Editing a minibinder against a tail tube protein

Target, a tail tube protein or one domain of it: MALAGLENTTGTKIYVALGEPATYTAAALATLGGFEQVIGVVTFGEWGDQETDVSEPLLAEGRVIHTTGTADGGTVAISIQTRDTDAGSDIIKAAGGTNEAVTIMKVYASGDGEVATGVFMSARFRDASGNSVRGYSTSAMLNTGVTELSAADVTTALA

Starting binder, 63 residues: SLSEYEILEAAQRAFFASEENRREFREYRRVVREAGHPSPEARRLIERNMERLNEEYERLRRQ

Computed backbone of the complex, before any changes:
């Protein structure tokens, strides 16, 4: 029997759609439409807003505050290895380096998912020469927090 | 040597190590949240943030 924790590294699929939905409900995501899978995703970085705003005021002075973009829904880095074109990669490549919003949906093997909207950096391509594997890497700066979706919501959004 | 993904992750960490960048990024998100979608001000802020992130990426890639 597979444990739920093991699902988040196997069978995960990444979908992208050009634009931003009116809200992050299943119906609004379906209305935005145009979700296409990005094939060959090797790494999808952590994303999500931190909900805690508590800091320890007594320790605020004299401390270097370390902030990464991956933990608070700031940015997400993505690495893709692919030999063929796919509609999801076409969206990322066309929107990268522009200010066009792209909605990103991460769908776990369990069928539930997470969704956010952001803008993409220009894709950084790799040729399959030397030490590199053919593909590309990019990063999205998120302009929303990450919203959780039930499996039913994902099914509705991707219909 | 580092993969391109690792360089990009390192660039993100370097970008957010700057208090000024964190402040500008939070302002961008506040502006977008108030408007409900990107505005001309939000577009300018994200462009500047993306330029600085790209600079960190290129600096680290040359190492």
């Amino acid at each position: 029997m597979a444990l739920a924790g093991l699902e988040n590294t196997t069978g995960t699929k990444i979908y992208v759609a050009l634009g931003e939905p009116a809200t992050y409900t299943a119906a609004a995501l379906a209305t935005l439409g145009g979700f296409e899978q990005v094939i060959g995703v090797v790494t999808f970085g952590e994303w999500g807003d931190q909900e805690t705003d508590v800091s320890e005021p007594l320790l605020a002075e004299g401390r270097v505050i370390h902030t990464t973009g991956t933990a608070d829904g700031g940015t997400v880095a993505i690495s893709i290895q692919t030999r063929d074109t796919d509609a999801g990669s076409d969206i990322i490549k066309a929107a990268g380096g522009t200010n066009e919003a792209v909605t990103i949906m991460k769908v776990y093997a369990s069928g539930d998912g997470e969704v956010a909207t952001g803008v993409f950096m220009s894709a950084r391509f790799r040729d399959a020469s030397g030490n590199s594997v053919r593909g590309y890497s990019t990063s999205a700066m998120l302009n929303t927090g990450v919203t959780e979706l039930s499996a039913a919501d994902v099914t509705t959004a991707l219909a | 040597s580092l993969s391109e993904y690792e360089i990009l992750e390192a660039a993100q960490r370097a970008f957010f190590a700057s208090e000024e960048n964190r402040r500008e990024f939070r302002e961008y998100r506040r502006v977008v949240r108030e408007a409900g979608h990107p505005s001309p001000e939000a577009r300018r802020l994200i462009e500047r943030n993306m330029e600085r992130l790209n600079e960190e990426y290129e600096r680290l890639r040359r190492q």

The site is a patch of strands and adjoining loops. The binder's first helix lies against the target's Thr75, Ala77 and Ser139, its second reaches Gly74 and Asn143, and its third covers Val119, Met121 and Met141, with Asn99 and Arg124 alongside. All structures and effects described here are a model's predictions, plausible but never checked by measurement. Each round edits the parent, meaning the best design so far, and is judged against it.

1. What does Phe16Ile do to a first-helix ring that rests on the target's Thr67 and Thr75? Prediction: Affinity decreases, and the model cannot place the binder reliably. Isoleucine is also hydrophobic, but it probably lacks the reach and flat face needed to cover these threonines. Phe16 stays.

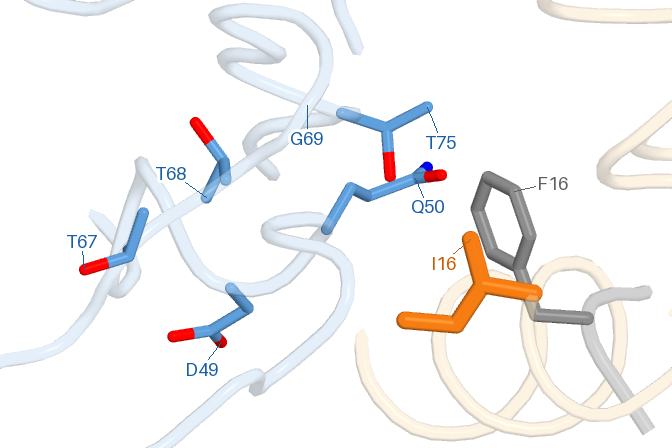
Phe16Ile near the target's Thr67 and Thr75, with the old side chain gray, the new one orange and target residues blue. These views use one predicted model apiece and draw its polar contacts as dashes; the description keeps to bonds found in a majority of the models.

2. Phe25, in the binder's second helix, lies against the target's Gly74 and Met141. What follows from Phe25Tyr? Prediction: Affinity increases greatly, and this design becomes the parent. The ring keeps both contacts, while Tyr25 adds hydrogen bonds to the target backbone at Gly74 and Leu142. The new hydroxyl likely explains the gain, satisfying backbone groups at no cost in packing. The binder's Ile46 also meets the target's Asn99.

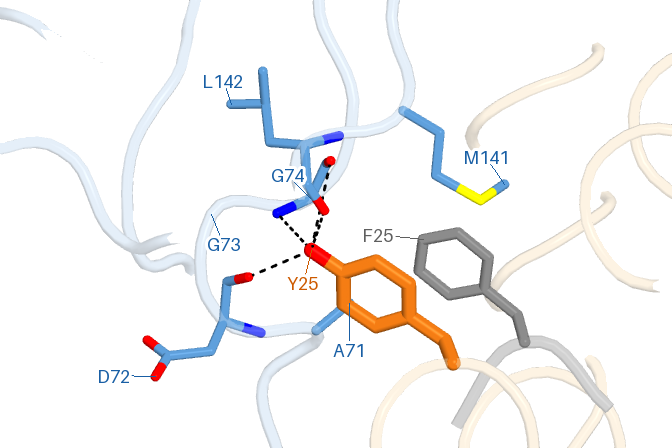
Phe25Tyr beside the target's Gly74, Met141 and Leu142.

3. How does Leu8Trp fare, where the first-helix leucine sits on the target's Met121, Ser137 and Thr138? Prediction: Affinity is essentially unchanged, so Leu8 stays. Tryptophan also reaches the target's Arg124 and Ser139, and the binder's Arg43 and Glu47 gain hydrogen bonds to the target's Asn99. However, the binder's Asn54 and Tyr57 lose the target's Met121, and its Met50 loses the target's Met141. The gains and losses seem to cancel.

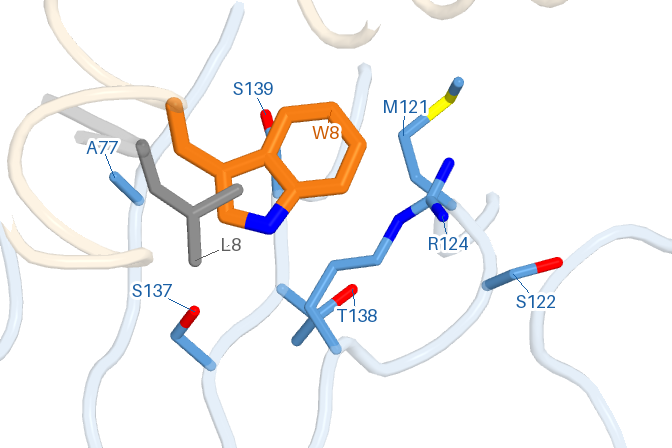
Leu8Trp among the target's Met121, Arg124, Ser137 and Ser139.

4. The binder's Gln12 hydrogen-bonds to the target's Thr75, Ser139 and Ala77 backbone. Its Phe16 covers the target's Ala71, Gly74 and Thr75, and its Val32 meets the target's Asn143. What comes of Gln12Phe/Phe16Asp/Val32Tyr? Prediction: Affinity decreases sharply, with no dependable binding arrangement, and the edits are dropped. Removing a hydrogen-bonding amide and replacing a ring with a charge could each be costly, but the effects cannot be separated.

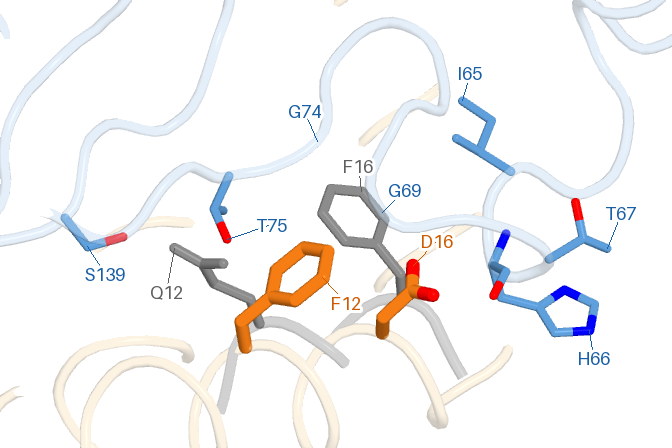
Gln12Phe and Phe16Asp near the target's Gly74, Thr75 and Ser139.

5. What about Gln12Glu alone, at the first-helix position bonded to the target's Thr75, Ser139 and Ala77 backbone? Prediction: There is a large decrease in affinity, and Gln12 stays. Glutamate is modelled with the same hydrogen-bond partners, so the contacts do not explain the loss. A likely cause is the cost of burying a negative charge among neutral groups. Glutamate's side chain also only accepts hydrogen bonds, whereas glutamine's can donate them too.

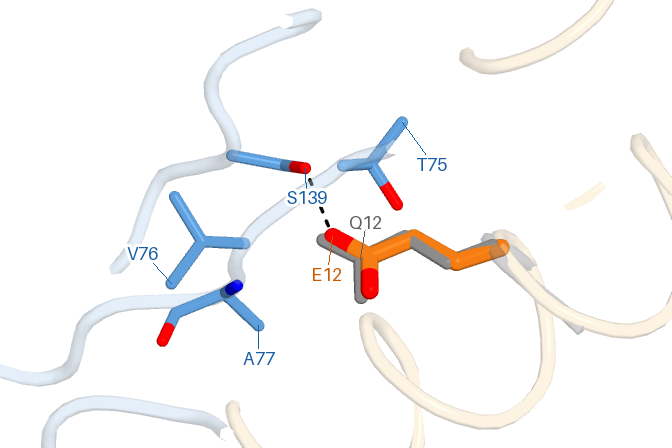
Gln12Glu beside the target's Thr75, Ala77 and Ser139.

6. Tyr5, early in the binder's first helix, covers the target's Thr43, Ala77, Ile78 and Ser79. What is the effect of Tyr5Phe? Prediction: Affinity decreases, and tyrosine is retained. Phenylalanine touches the same residues, so the contacts offer no clear reason. The hydroxyl may suit this partly polar surface, but that is a tentative reading.

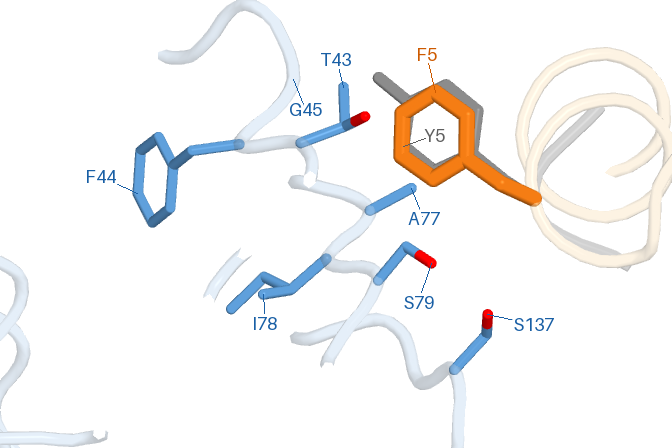
Tyr5Phe against the target's Thr43, Ala77, Ile78 and Ser79.

7. What happens with Leu8Lys, at the binder's contact with the target's Met121, Ser137 and Thr138? Prediction: Affinity decreases steeply, and the binder's placement becomes uncertain. Leucine and tryptophan both fit here, which suggests that the spot allows different sizes but needs a hydrophobic group. Lysine would bring a positive charge into it, close to the target's Arg124. Leu8 remains.

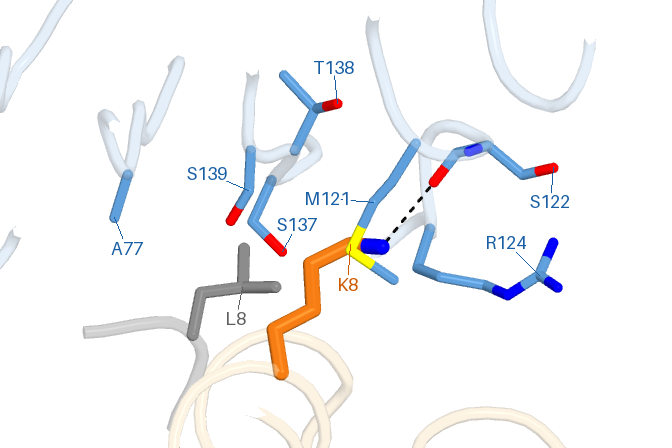
Leu8Lys near the target's Met121, Arg124, Ser137 and Thr138.

8. The binder's loop residue His37 grazes the target's Glu20. In its third helix, Arg43 has no lasting contact, while Asn54 touches the target's Met121 and hydrogen-bonds to its Arg124. How does His37Tyr/Arg43Gln/Asn54Asp compare? Prediction: Affinity increases, and all three edits enter the new parent. Tyr37 settles on the target's Ala101 and Val119, Gln43 brushes the target's Asn99, and Asp54 forms a salt bridge with the target's Arg124. Both the hydrophobic cover and the charge pairing may help, though no edit is tested alone.

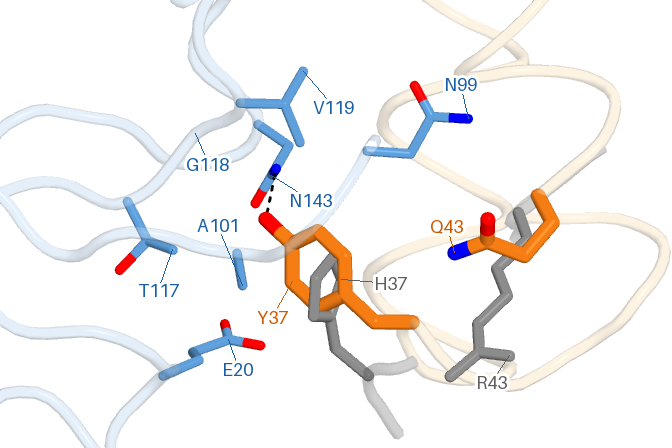
His37Tyr and Arg43Gln near the target's Glu20, Asn99, Ala101 and Val119.

9. What does Arg33Leu/Tyr37Gln/Asp54Phe bring? The binder's Arg33 has no regular partner, its Tyr37 covers the target's Ala101 and Val119, and its Asp54 touches the target's Met121 and pairs with Arg124 there. Prediction: A large decrease in affinity comes with no trustworthy docking, and the parent stands. Giving up the loop's ring and the salt bridge is a plausible cause, though their shares are unknown.

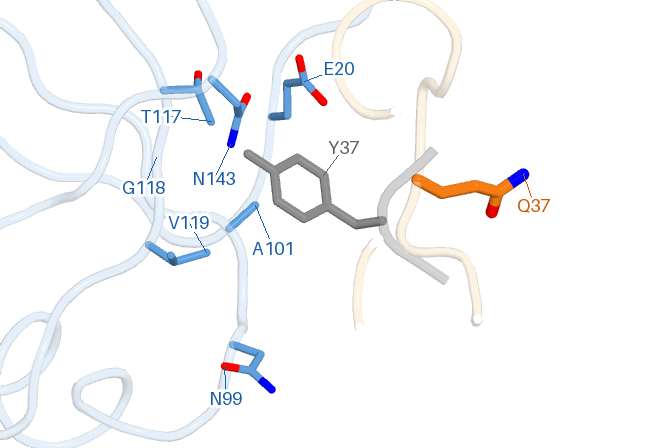
Tyr37Gln, overlaid on the parent's pose, near the target's Ala101 and Val119.

10. How does Tyr5Phe fare in the present parent, where the tyrosine still covers the target's Thr43, Ala77, Ile78 and Ser79? Prediction: Affinity holds about level, and Tyr5 stays. The ring again keeps its contacts. Taken with round 6, this suggests that any benefit from the hydroxyl is modest or depends on the rest of the design.

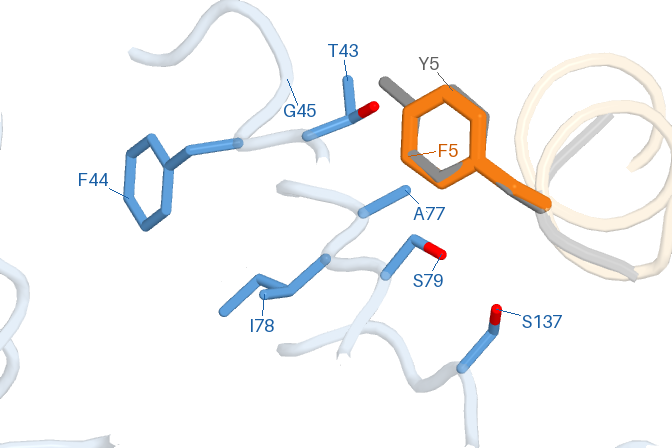
Tyr5Phe beside the target's Thr43, Ala77, Ile78 and Ser79.

11. And Gln12Glu in this parent, where the glutamine still bonds to the target's Thr75, Ser139 and Ala77 backbone? Prediction: Again affinity decreases greatly, so the edit is discarded. The hydrogen bonds persist, and the binder's Glu58 even gains a salt bridge to the target's Arg124. The same result in two parents strengthens the inference that a charge is poorly suited to this position.

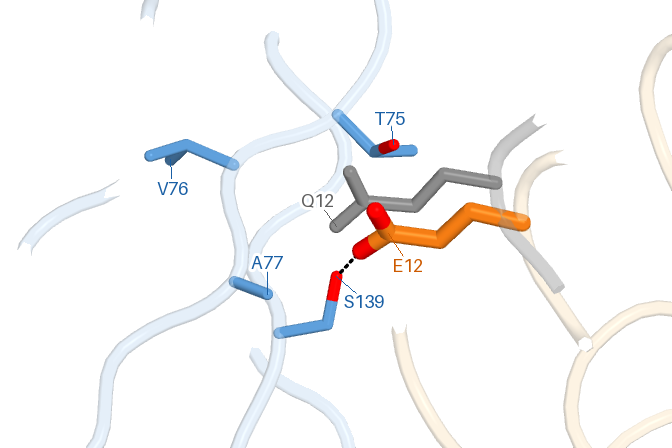
Gln12Glu among the target's Thr75, Val76, Ala77 and Ser139.

12. Glu47, in the binder's third helix, makes only glancing contact with the target's Asn99. What does Glu47Tyr do? Prediction: Affinity decreases markedly, and no reliable complex emerges. So light a contact does not account for the loss. Glutamate may help support the helix, or the ring may crowd the target's loop. Glu47 is kept.

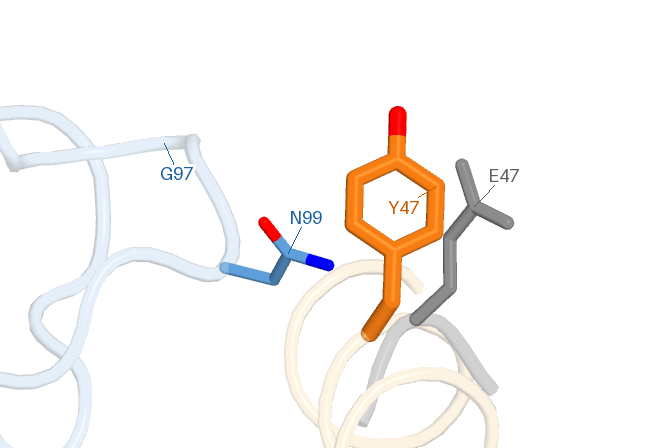
Glu47Tyr near the target's Gly97 and Asn99.

13. The binder's Leu8 rests on the target's Met121, Ser137 and Thr138, its Gln43 skims the target's Asn99, and its Ile46 meets the target's Asn99 and Val119. What results from Leu8Thr/Gln43Lys/Ile46Gly? Prediction: Affinity decreases heavily, leaving the binding arrangement unresolved and the parent in place. Two hydrophobic side chains shrink or vanish, and glycine tends to loosen helices. Any of these could contribute.

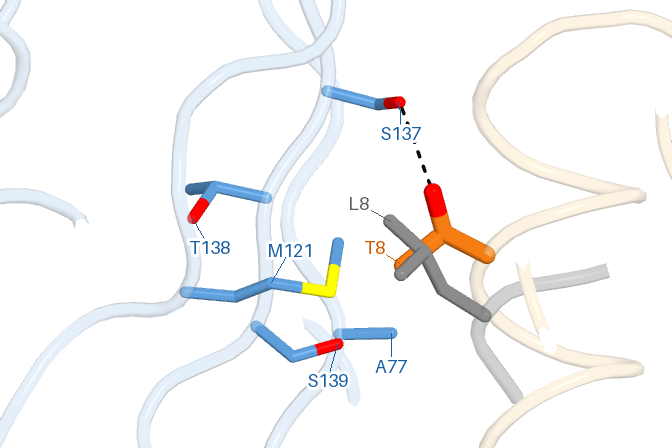
Leu8Thr near the target's Met121, Ser137 and Thr138.

14. What of Glu47Pro, at the third-helix position that brushes the target's Asn99? Prediction: The decrease in affinity is large, and the model finds no convincing placement. Proline lacks the backbone hydrogen that a helix needs and may distort this one. Since tyrosine is also costly, losing glutamate itself may matter too. The edit is dropped.

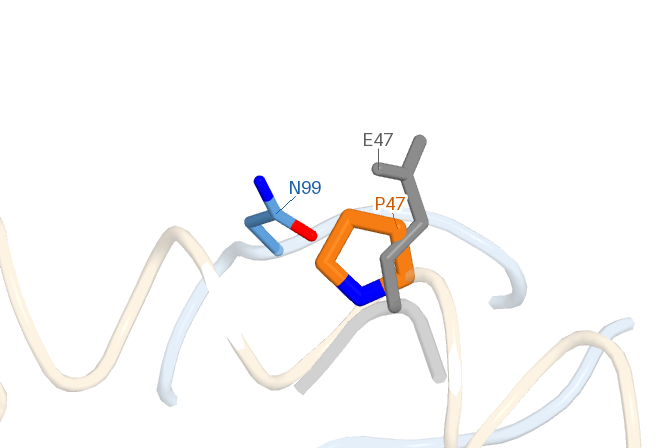
Glu47Pro beside the target's Asn99.

15. How does Tyr5Ala affect the binder's contact with the target's Thr43, Ala77, Ile78 and Ser79? Prediction: Affinity decreases, and Tyr5 remains. Alanine only grazes the target's Ser79 and Ser137, and the binder's Asp54 loses touch with the target's Met121. Phenylalanine preserves the packing that alanine gives up, so the ring appears to be what covers this patch.

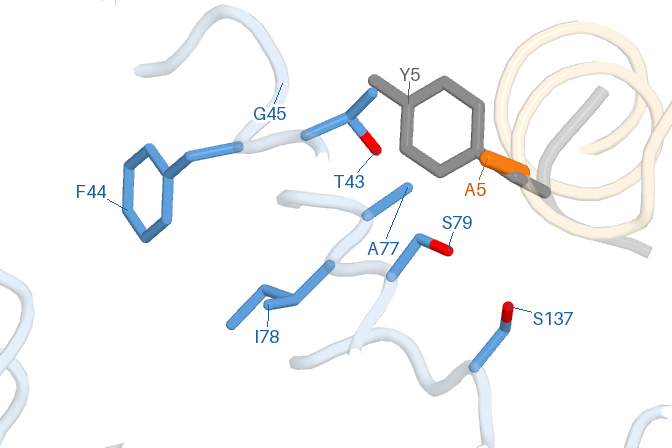
Tyr5Ala near the target's Thr43, Ala77, Ser79 and Ser137.

16. The binder's Gln12 bonds to the target's Thr75, Ser139 and Ala77 backbone, its Glu47 skims the target's Asn99, and its Tyr57 leans on the target's Arg124. What follows from Gln12Met/Glu47Thr/Tyr57Asp? Prediction: Affinity decreases strongly, with no dependable model of the complex, and none of the edits is kept. Methionine cannot reproduce the amide's hydrogen bonds, but the other two edits may be just as responsible.

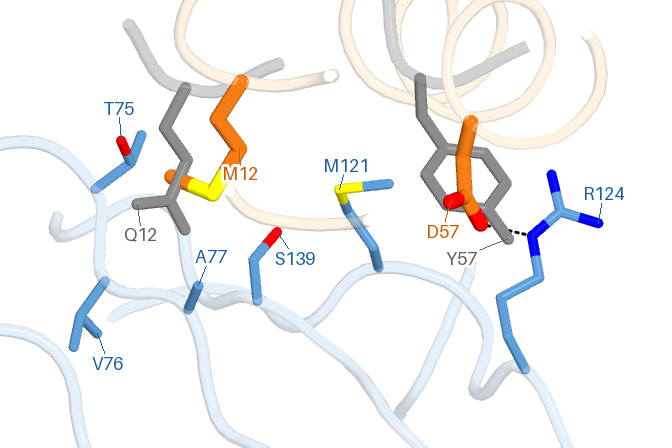
Gln12Met and Tyr57Asp near the target's Thr75, Ser139 and Arg124.

17. What does Glu9Gly/Phe16Ser/Gln43Lys do? The binder's Glu9 and Gln43 lightly touch the target's Ala77 and Asn99 respectively, and its Phe16 covers the target's Gly74 and Thr75. Prediction: Affinity decreases, so the parent stands. Gly9 has no lasting contact, Ser16 just reaches the target's Gly73, and Lys43 still skims the target's Asn99. The binder's Gln12 gains a bond to the target's Thr75 backbone. Losing the ring is a likely cost, consistent with round 1, although glycine may also weaken the helix.

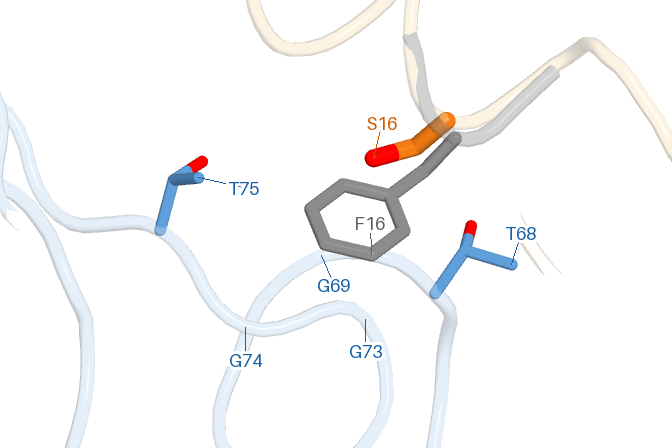
Phe16Ser near the target's Gly73, Gly74 and Thr75.

18. In the binder's second helix, Tyr25 bonds to the target backbone at Gly74 and Leu142, and Arg26 grazes the target's Thr70 and Asp72. The binder's Arg29 bonds to the target's Ala71 backbone and lies against its Asp72, Asn143 and Thr144. How does Tyr25Asn/Arg26Leu/Arg29Gln fare? Prediction: Affinity decreases by a wide margin, the binder's position is uncertain, and the edits are discarded. Asparagine is probably too short to stand in for tyrosine, but two positive charges near the target's Asp72 disappear as well.

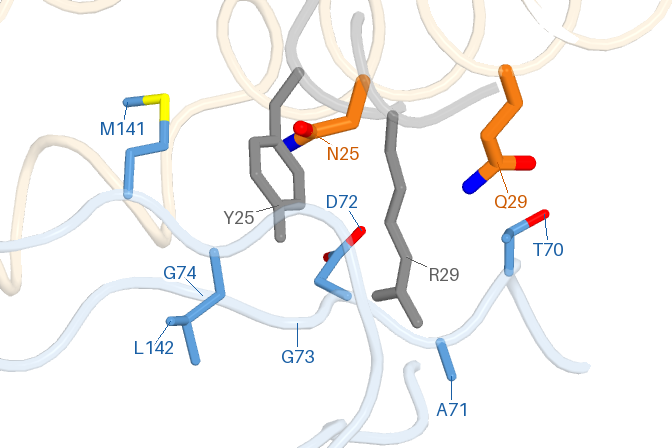
Tyr25Asn and Arg29Gln, overlaid on the parent's pose, near the target's Asp72, Gly74 and Leu142.

19. Met50, in the binder's third helix, sits on the target's Met121 and Met141. What comes of Met50Leu? Prediction: Affinity increases, and the edit is kept. Leucine retains the target's Met141 and trades its Met121 for Val119. The binder's Glu4 gains a hydrogen bond to the target's Ser137, while its Asp54 loses the target's Met121. A branched, less flexible side chain may fit this hydrophobic patch more snugly.

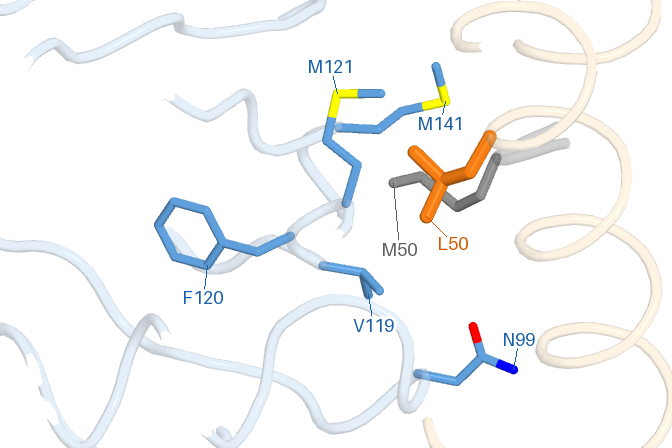
Met50Leu among the target's Val119, Met121 and Met141.

The best design overall carries Phe25Tyr/His37Tyr/Arg43Gln/Met50Leu/Asn54Asp. Its interface is modelled with confidence, and its predicted affinity is far above that of the starting binder.

Final binder: SLSEYEILEAAQRAFFASEENRREYREYRRVVREAGYPSPEAQRLIERNLERLDEEYERLRRQ

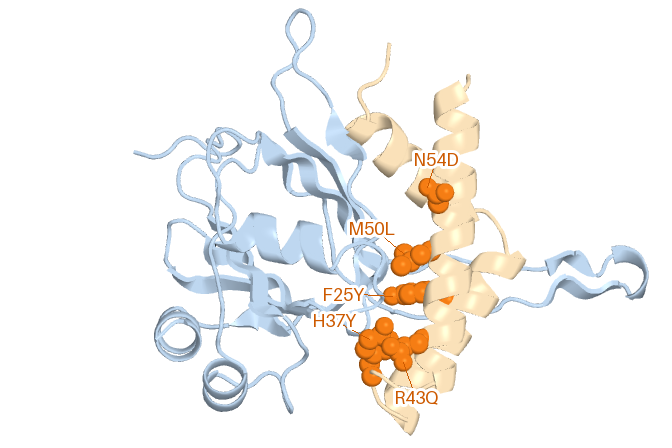
The final complex, with the target pale blue, the binder pale orange and the side chains that differ from the start as orange spheres.

What does this target want from a binder? The predictions favor hydrophobic cover over the target's Val119, Met121 and Met141, supplied by the binder's Leu8, Phe15, Ile46, Leu50 and Leu53. They favor aromatic rings at binder positions 5 and 16, a neutral amide at 12, and a tyrosine at 25 whose hydroxyl can reach the target backbone. The binder's Tyr37 over the target's Ala101 and Val119, and its Asp54 opposite the target's Arg124, are favored as part of a group.

The predictions argue against lysine at binder position 8, glutamate at 12, isoleucine at 16, alanine at 5, and tyrosine or proline at 47. Extra bulk at position 8 brings no predicted gain. The favored single edits are small ones, an added hydroxyl and a reshaped hydrophobic side chain.